Researcher: How does a binder grip a site made largely of loops, where positively charged side chains sit among exposed backbone groups and nonpolar patches? That is the problem posed by this cupin domain-containing protein from Pseudomonadota.

The target sequence is MDSEGMTVAVAKKDQARYVEGRRAFFKYRDLGVTDATHRRIRAQITEAETGMSKPTGWHVHKCEAQFVYMLNGWVDLEFADRKVRLSAGDSILIPGGTPHNETGTSDTFELLEISLPADMGTEPCAPPAGH

The starting minibinder, 86 residues long, is QELTREQLADLLEFLRLDRDYMRKNPGAKVNLGEDANLAELAFMVQKKARGGEFTEEDRAKAQQMRALDLADVEAIIRKAEALQAQ

Predicted complex (target, then binder):
């Protein structure tokens, strides 16, 4: 059974556990999902009090999928075929291997990020044709 | 692979934000390797400071740049600033 050994995980905001991540100036709130699912799923909140005005660069994720849900603020994403702004209430599924570029954020923002599996690798890639 | 002036400026902007936060929050660390593009730029900066060039083997090493403290981040910034001044 694929769910064998998984446990119920409850994460209360007033008992937040923060973990390190790719930026020191972002806070990453762990939701206990990685441990509860034996690393099949990661779910974490990114809390930013300082935004980004420069792109992170074109890359792909080495995962099955990444799902993002915006709680506050906005983030801008660029894909081969479109530019997307995600604002509070918006979501996006980014399949692994999909080239994209994070091009900016609001001054503050909050988002939920879910990845399958929990260990989501990243790899730089060339900008798509025309970019 | 060549570091452009724009890439150096972008790297410095992100690292200076990390540095400024870490100065206010003793013990803070950053997993630079989780940002593949910036990690490779940071690694290229370190290699060029030693007179070397970035190689394909270095991609995996760049991703191992984890739990960097303030001194680590400041050292990379200094090297990037030196390259920018050339």
């Amino acid at each position: 059974m694929d769910s064998e050994g998984m446990t119920v995980a409850v994460a209360k905001k007033d008992q937040a556990r923060y973990v390190e991540g790719r930026r020191a100036f972002f806070k990453y709130r762990d939701l206990g999902v990685t441990d509860a699912t034996h690393r099949r799923i990661r779910a974490q909140i990114t809390e930013a009090e300082t935004g980004m005005s420069k792109p992170t660069g074109w890359h792909v994720h080495k995962c099955e999928a990444q799902f993002v849900y915006m709680l506050n603020g906005w983030v801008d994403l660029e894909f081969a075929d479109r530019k997307v702004r995600l604002s509070a209430g918006d979501s996006i599924l980014i399949p692994g291997g999909t080239p994209h570029n994070e091009t900016g954020t609001s001054d503050t923002f909050e988002l939920l990020e879910i990845s399958l599996p929990a260990d989501m690798g990243t790899e730089p890639c060339a900008p798509p044709a025309g970019h | 692979q060549e570091l452009t002036r724009e890439q150096l400026a972008d790297l410095l902007e992100f690292l200076r934000l990390d540095r400024d936060y870490m100065r206010k929050n003793p013990g803070a660390k950053v997993n630079l390797g989780e940002d593949a593009n910036l990690a490779e730029l940071a690694f290229m900066v370190q290699k060029k400071a030693r007179g070397g060039e970035f190689t394909e083997e270095d991609r995996a090493k760049a991703q191992q740049m984890r739990a960097l403290d303030l001194a680590d981040v400041e050292a990379i910034i200094r090297k990037a600033e030196a390259l920018q001044a050339q």

Modeller: Every structure here is modelled, and every effect on binding is predicted from those models rather than measured. The binder's first helix lies against target Arg23 to Phe25 and Lys54. The following loop runs along target Glu20 to Ala24, and the second helix begins beside target Thr122 to Pro124. Each mutant is compared with the parent sequence, the best design so far.

Researcher: What do the binder swaps p.Val30Tyr and p.Asp35Ser do together?

Modeller: Predicted affinity decreases sharply. In the parent's loop, Val30 rests against target Arg22, Arg23 and Ala24, and Asp35 against target Arg22. Serine removes a negative charge beside those arginines, but the mutant has no reliable binding geometry to show which swap matters.

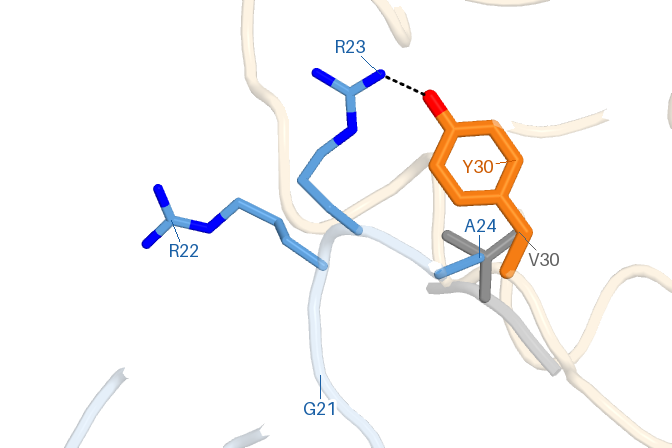
The p.Val30Tyr swap beside target Gly21 to Ala24, with the old side chain gray, the new one orange and target residues blue. Only one of the repeated predictions is pictured each time, with dashes for its possible hydrogen bonds; some don't hold up in repeat predictions, and the text doesn't count them.

Researcher: And p.Asp18Glu, p.Asn31Tyr and p.Leu32Tyr?

Modeller: That mutant comes out far behind in the prediction. Binder Asp18 normally forms a salt bridge with target Arg23, Asn31 shares a backbone hydrogen bond with target Gly21, and Leu32 grazes the target arginines. A longer acid and two bulky rings may disturb this fit, though their placement is uncertain.

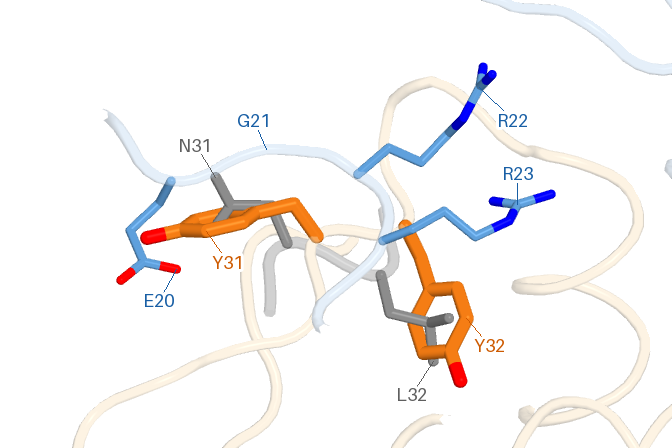
The p.Asn31Tyr and p.Leu32Tyr swaps beside target Glu20 to Arg23.

Researcher: What about p.Tyr21Leu with p.Gln63Asn?

Modeller: There is a large decrease in predicted affinity. The parent's Tyr21, in the first helix, covers target Ala24 and Phe25, while Gln63, in the third, hydrogen-bonds to the backbone of target Thr122. Both replacements are shorter and might fail to reach, but no dependable complex emerges.

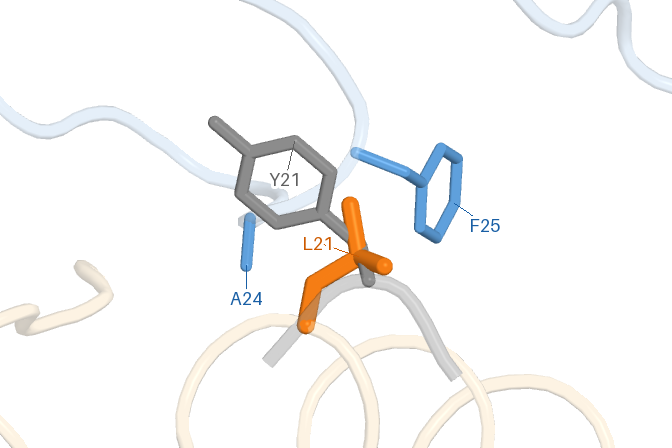
The p.Tyr21Leu swap with target Ala24 and Phe25.

Researcher: How do p.Glu34Phe and p.Ala67Asn fare?

Modeller: They fall well behind in the prediction. Both are in binder loops, where Glu34 lies against target Gly21 and Arg22, and Ala67 skims target Glu20. An acid plausibly suits that arginine better than a nonpolar ring does, although the new contacts are unresolved.

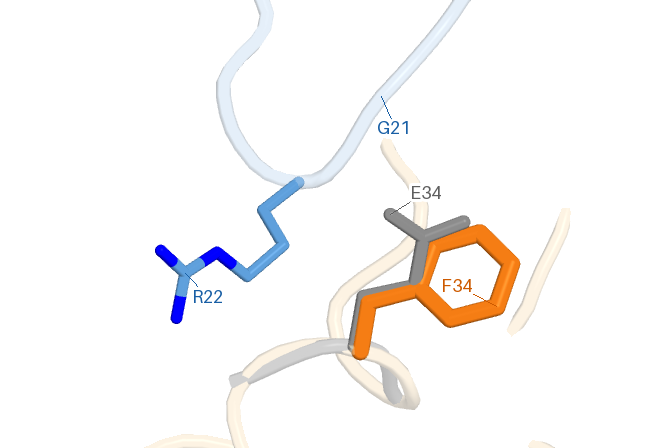
The p.Glu34Phe swap with target Gly21 and Arg22.

Researcher: What follows from p.Leu17Ala and p.Asn37Asp?

Modeller: Predicted affinity decreases greatly. Binder Leu17 sits against target Phe25 and Thr50, and binder Asn37 hydrogen-bonds to the backbone of target Gly57 and Trp58. Alanine offers less nonpolar surface, and aspartate lacks the amide's hydrogen-bond donor. Either could explain why the mutant cannot be placed convincingly.

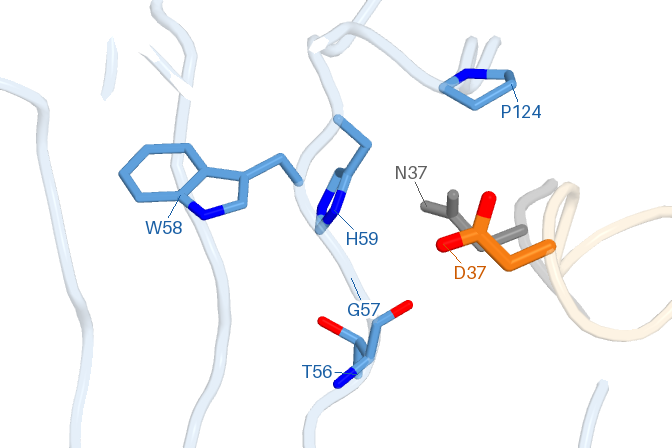
The p.Asn37Asp swap with target Thr56 to His59 and Pro124.

Researcher: And p.Glu13Ile, p.Leu15Tyr and p.Leu32Phe?

Modeller: The prediction puts them far behind. The parent's Glu13 hydrogen-bonds to target Ser53 and leans on target Lys54, whereas its Leu15 has no lasting contact and Leu32 only a marginal one. Isoleucine cannot make that side-chain bond, a possible cause that the uncertain structure cannot confirm.

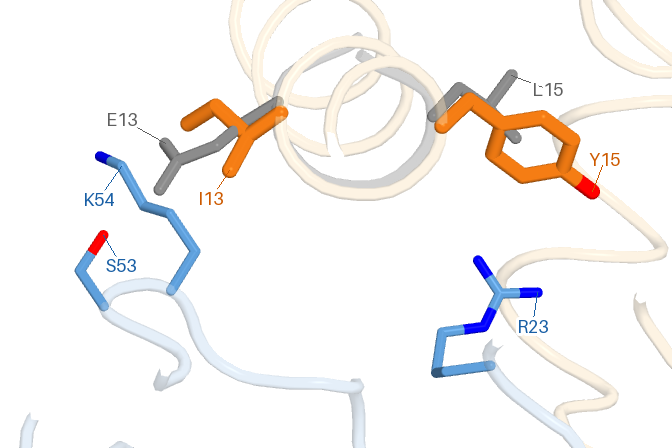
The p.Glu13Ile and p.Leu15Tyr swaps with target Arg23, Ser53 and Lys54.

Researcher: What about p.Val30Tyr with p.Leu41Ile and p.Arg50Asn?

Modeller: Predicted affinity increases, and this becomes the parent sequence. Like valine, Tyr30 meets target Arg22, Arg23 and Ala24, perhaps covering them more broadly. Binder positions 41 and 50, in the second helix, make no consistent target contact before or after. Some contacts disappear, including binder Asn37's bond to target Gly57, so the interface doesn't readily explain the gain. Tyrosine is evidently acceptable here, which casts suspicion on its earlier partner, Ser35.

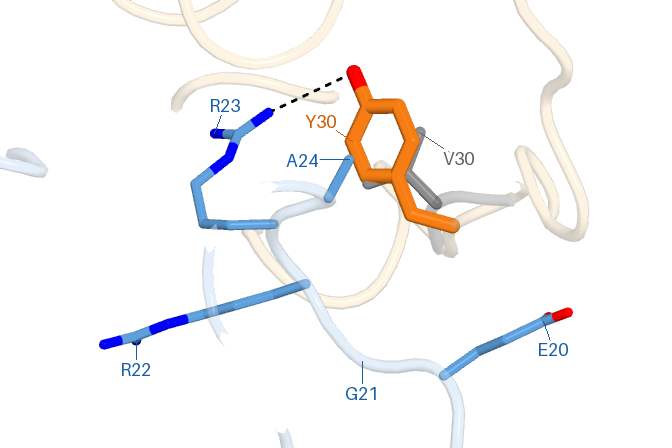
The p.Val30Tyr swap with target Glu20 to Ala24.

Researcher: On that parent, what do p.Asp35Ser and p.Ala67Gly do?

Modeller: The mutant comes out behind in the prediction. Binder Asp35 lies against target Arg22 and, in this parent, forms a salt bridge with target Arg23. Serine instead hydrogen-bonds to the former's backbone and to the latter. Binder position 67 brushes target Glu20 either way. Neutral hydrogen bonds may be a poor exchange for a charge pair.

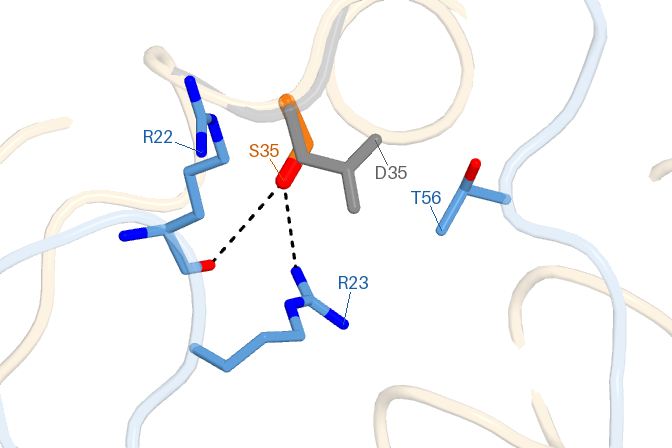
The p.Asp35Ser swap with target Arg22, Arg23 and Thr56.

Researcher: And p.Leu17Met with p.Ala67Gly?

Modeller: This pair comes out ahead in the prediction, and both swaps are kept. Binder Met17 retains target Phe25 but loses Thr50, binder Gly67 still only brushes target Glu20, and binder Glu13 loses its bond to target Ser53. Flexible methionine may fit the aromatic ring better, though the contacts show no obvious gain. Glycine's presence here again points to serine as the previous mutant's problem.

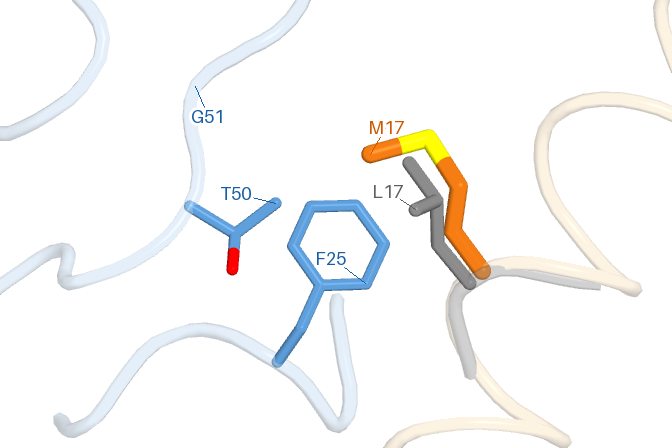
The p.Leu17Met swap with target Phe25, Thr50 and Gly51.

Researcher: How about p.Met22Arg and p.Leu38Pro?

Modeller: Predicted affinity decreases steeply. Binder Met22 contacts target Ala24, and binder Leu38 just reaches target Arg23. The mutant has no trustworthy bound arrangement. Arginine adds positive charge near an already positive loop, and proline could distort the second helix.

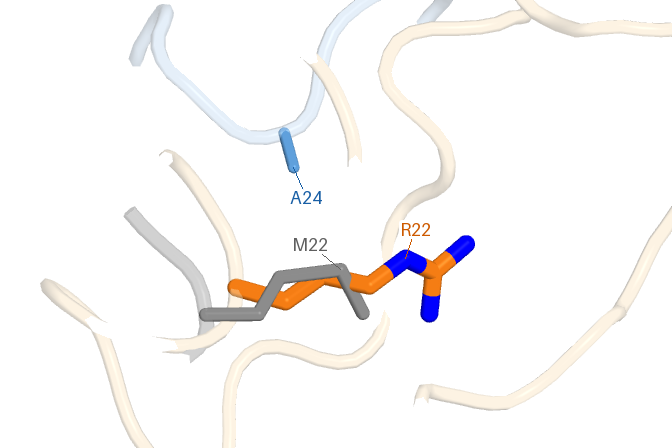
The p.Met22Arg swap, laid onto the parent's pose, with target Ala24.

Researcher: What happens with p.Asn31Tyr and p.Met65Phe?

Modeller: They land far behind in the prediction. Binder Asn31 pairs its backbone with that of target Gly21, while binder Met65 has no persistent target contact. The new contacts are unknown. Both mutants carrying Tyr31 fare badly, suggesting that asparagine supports the loop's shape, but neither isolates the swap.

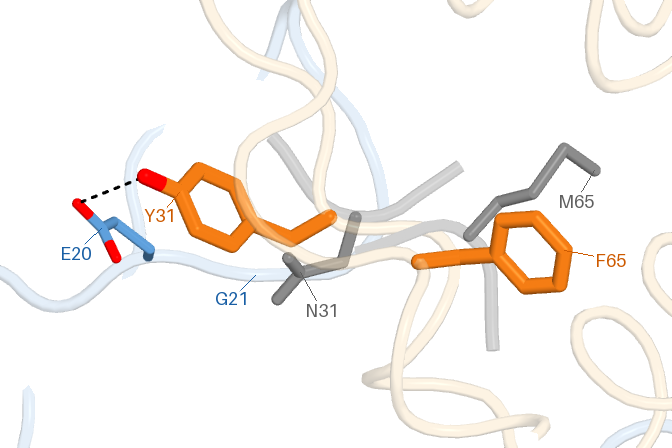
The p.Asn31Tyr and p.Met65Phe swaps with target Glu20 and Gly21.

Researcher: And p.Asp18Glu, p.Lys29Arg and p.Ala36Pro?

Modeller: The decrease in predicted affinity is large. In the parent, Asp18 hydrogen-bonds to the backbone of target Ala24, Lys29 hardly meets target Glu20, and Ala36 nestles against target Thr122 to Pro124. Glutamate may overreach, as it may have earlier, or proline may reshape the second helix's start. Without a credible complex, both remain guesses.

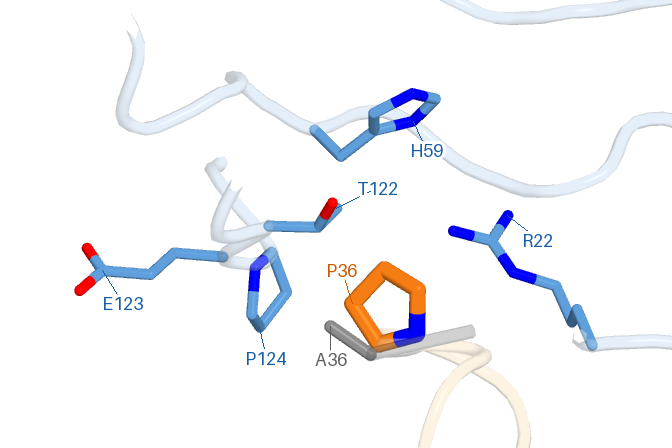
The p.Ala36Pro swap with target Arg22, His59 and Thr122 to Pro124.

Researcher: What about p.Asp10Asn, p.Lys29Glu and p.Gly67Arg?

Modeller: That combination is a long way behind in the prediction. Binder Asp10 forms a salt bridge with target Lys54, and binder positions 29 and 67 sit at the fringe of target Glu20. Asparagine gives up the charge pair, and Glu29 might repel the target's acid, although the mutant's placement is unsettled.

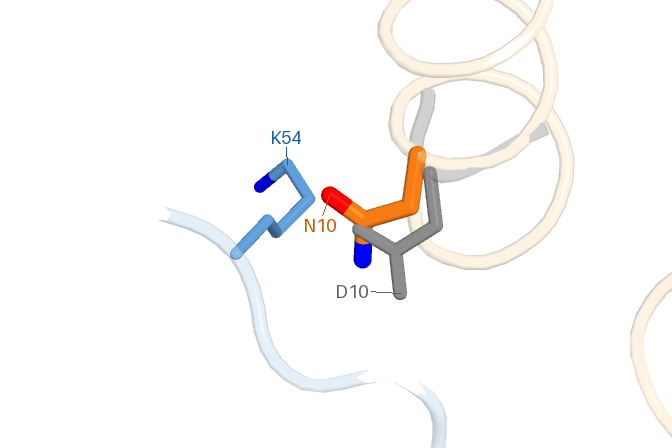
The p.Asp10Asn swap, laid onto the parent's pose, with target Lys54.

Researcher: How do p.Phe14Val and p.Ala36Val compare?

Modeller: Predicted affinity is essentially unchanged, so the parent stays. Binder Val14 keeps target Arg23 and Lys54 but loses Met52, and binder Val36 keeps target Thr122 and Pro124 but loses Glu123. Elsewhere some packing goes, while binder Asp18 and Asp35 gain salt bridges to target Arg23 and Arg22 respectively, and binder Asn37 bonds to the backbone of target Thr56. Gains and losses may cancel, and the ring at binder position 14 appears dispensable.

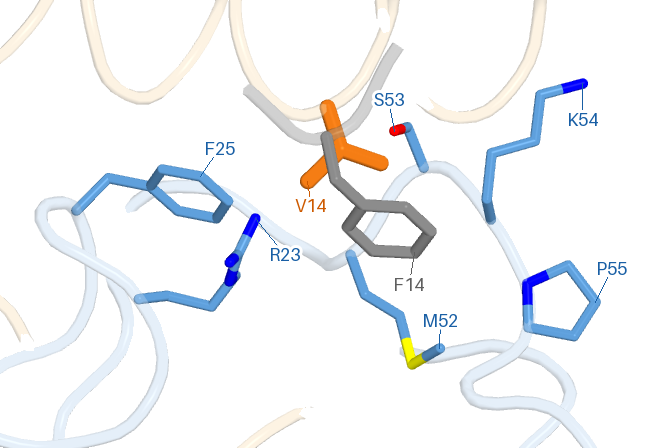
The p.Phe14Val swap with target Arg23, Phe25 and Met52 to Pro55.

Researcher: And p.Phe14Asn with p.Gly52Glu?

Modeller: Predicted affinity increases, and both swaps enter the parent sequence. Where phenylalanine lies against target Arg23, Met52 and Lys54, Asn14 concentrates on that arginine, hydrogen-bonding through both side chain and backbone. Binder position 52, in a loop, has no regular target contact either way. The salt bridges and backbone bond gained in the valine mutant appear here too, while binder Asp35 lets go of target Arg23. Asparagine's own bonds may therefore make the difference, though Glu52's added negative charge could contribute.

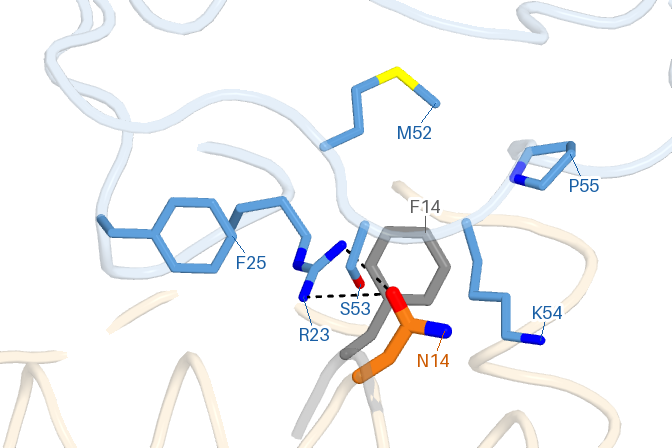
The p.Phe14Asn swap with target Arg23, Phe25 and Met52 to Pro55.

Researcher: What do p.Asp10Glu and p.Asp18Gln do?

Modeller: Predicted affinity decreases sharply. Binder Asp10 pairs with target Lys54, while binder Asp18 pairs with target Arg23, bonds to the backbone of target Ala24 and touches target Phe25. Both swaps lengthen the side chain, and glutamine also removes a charge. No reliable structure emerges, but reach and charge plausibly both matter.

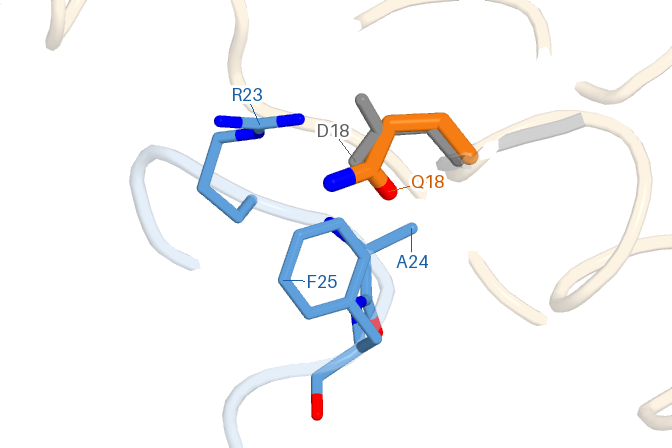
The p.Asp18Gln swap, laid onto the parent's pose, with target Arg23 to Phe25.

Researcher: Which design is best overall?

Modeller: The one carrying p.Phe14Asn, p.Leu17Met, p.Val30Tyr, p.Leu41Ile, p.Arg50Asn, p.Gly52Glu and p.Ala67Gly. It comes out far ahead of the start in the prediction, with a confidently modelled interface.

Its sequence is QELTREQLADLLENLRMDRDYMRKNPGAKYNLGEDANLAEIAFMVQKKANGEEFTEEDRAKAQQMRGLDLADVEAIIRKAEALQAQ

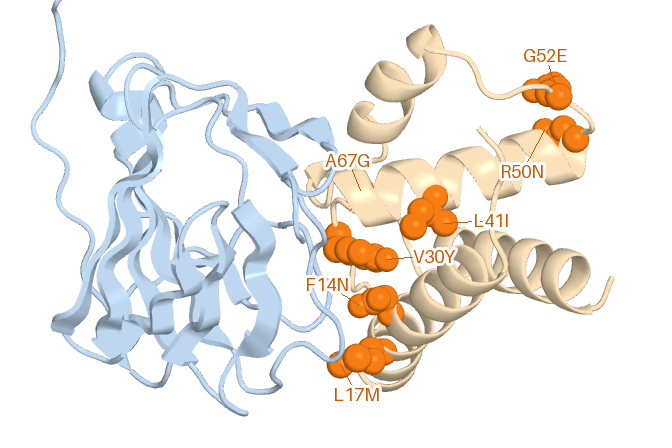
The whole final complex, with the target pale blue, the binder pale orange and side chains that differ from the start as orange spheres.

Researcher: So what does this target want from a binder?

Modeller: The predictions favor acids facing its positive charges: binder Asp10 and Glu13 at target Lys54, binder Asp18 at target Arg23, and binder Asp35 at target Arg22, with binder Asn14 adding hydrogen bonds to target Arg23. They favor nonpolar or aromatic side chains, the binder's Met17, Tyr21, Met22 and Tyr30, around target Ala24 and Phe25, and a small residue at binder position 36 against target Pro124. The binder's Asn31 meets exposed target backbone through its own backbone, while its Asn37 and Gln63 use their amides.

Because the swaps come in groups, the cautions are inferences. The predictions disfavor neutralizing the interface acids, lengthening binder Asp10 or Asp18, trimming the side chains that cover target Phe25, placing rings at binder positions 31 or 34, and putting proline early in the second helix.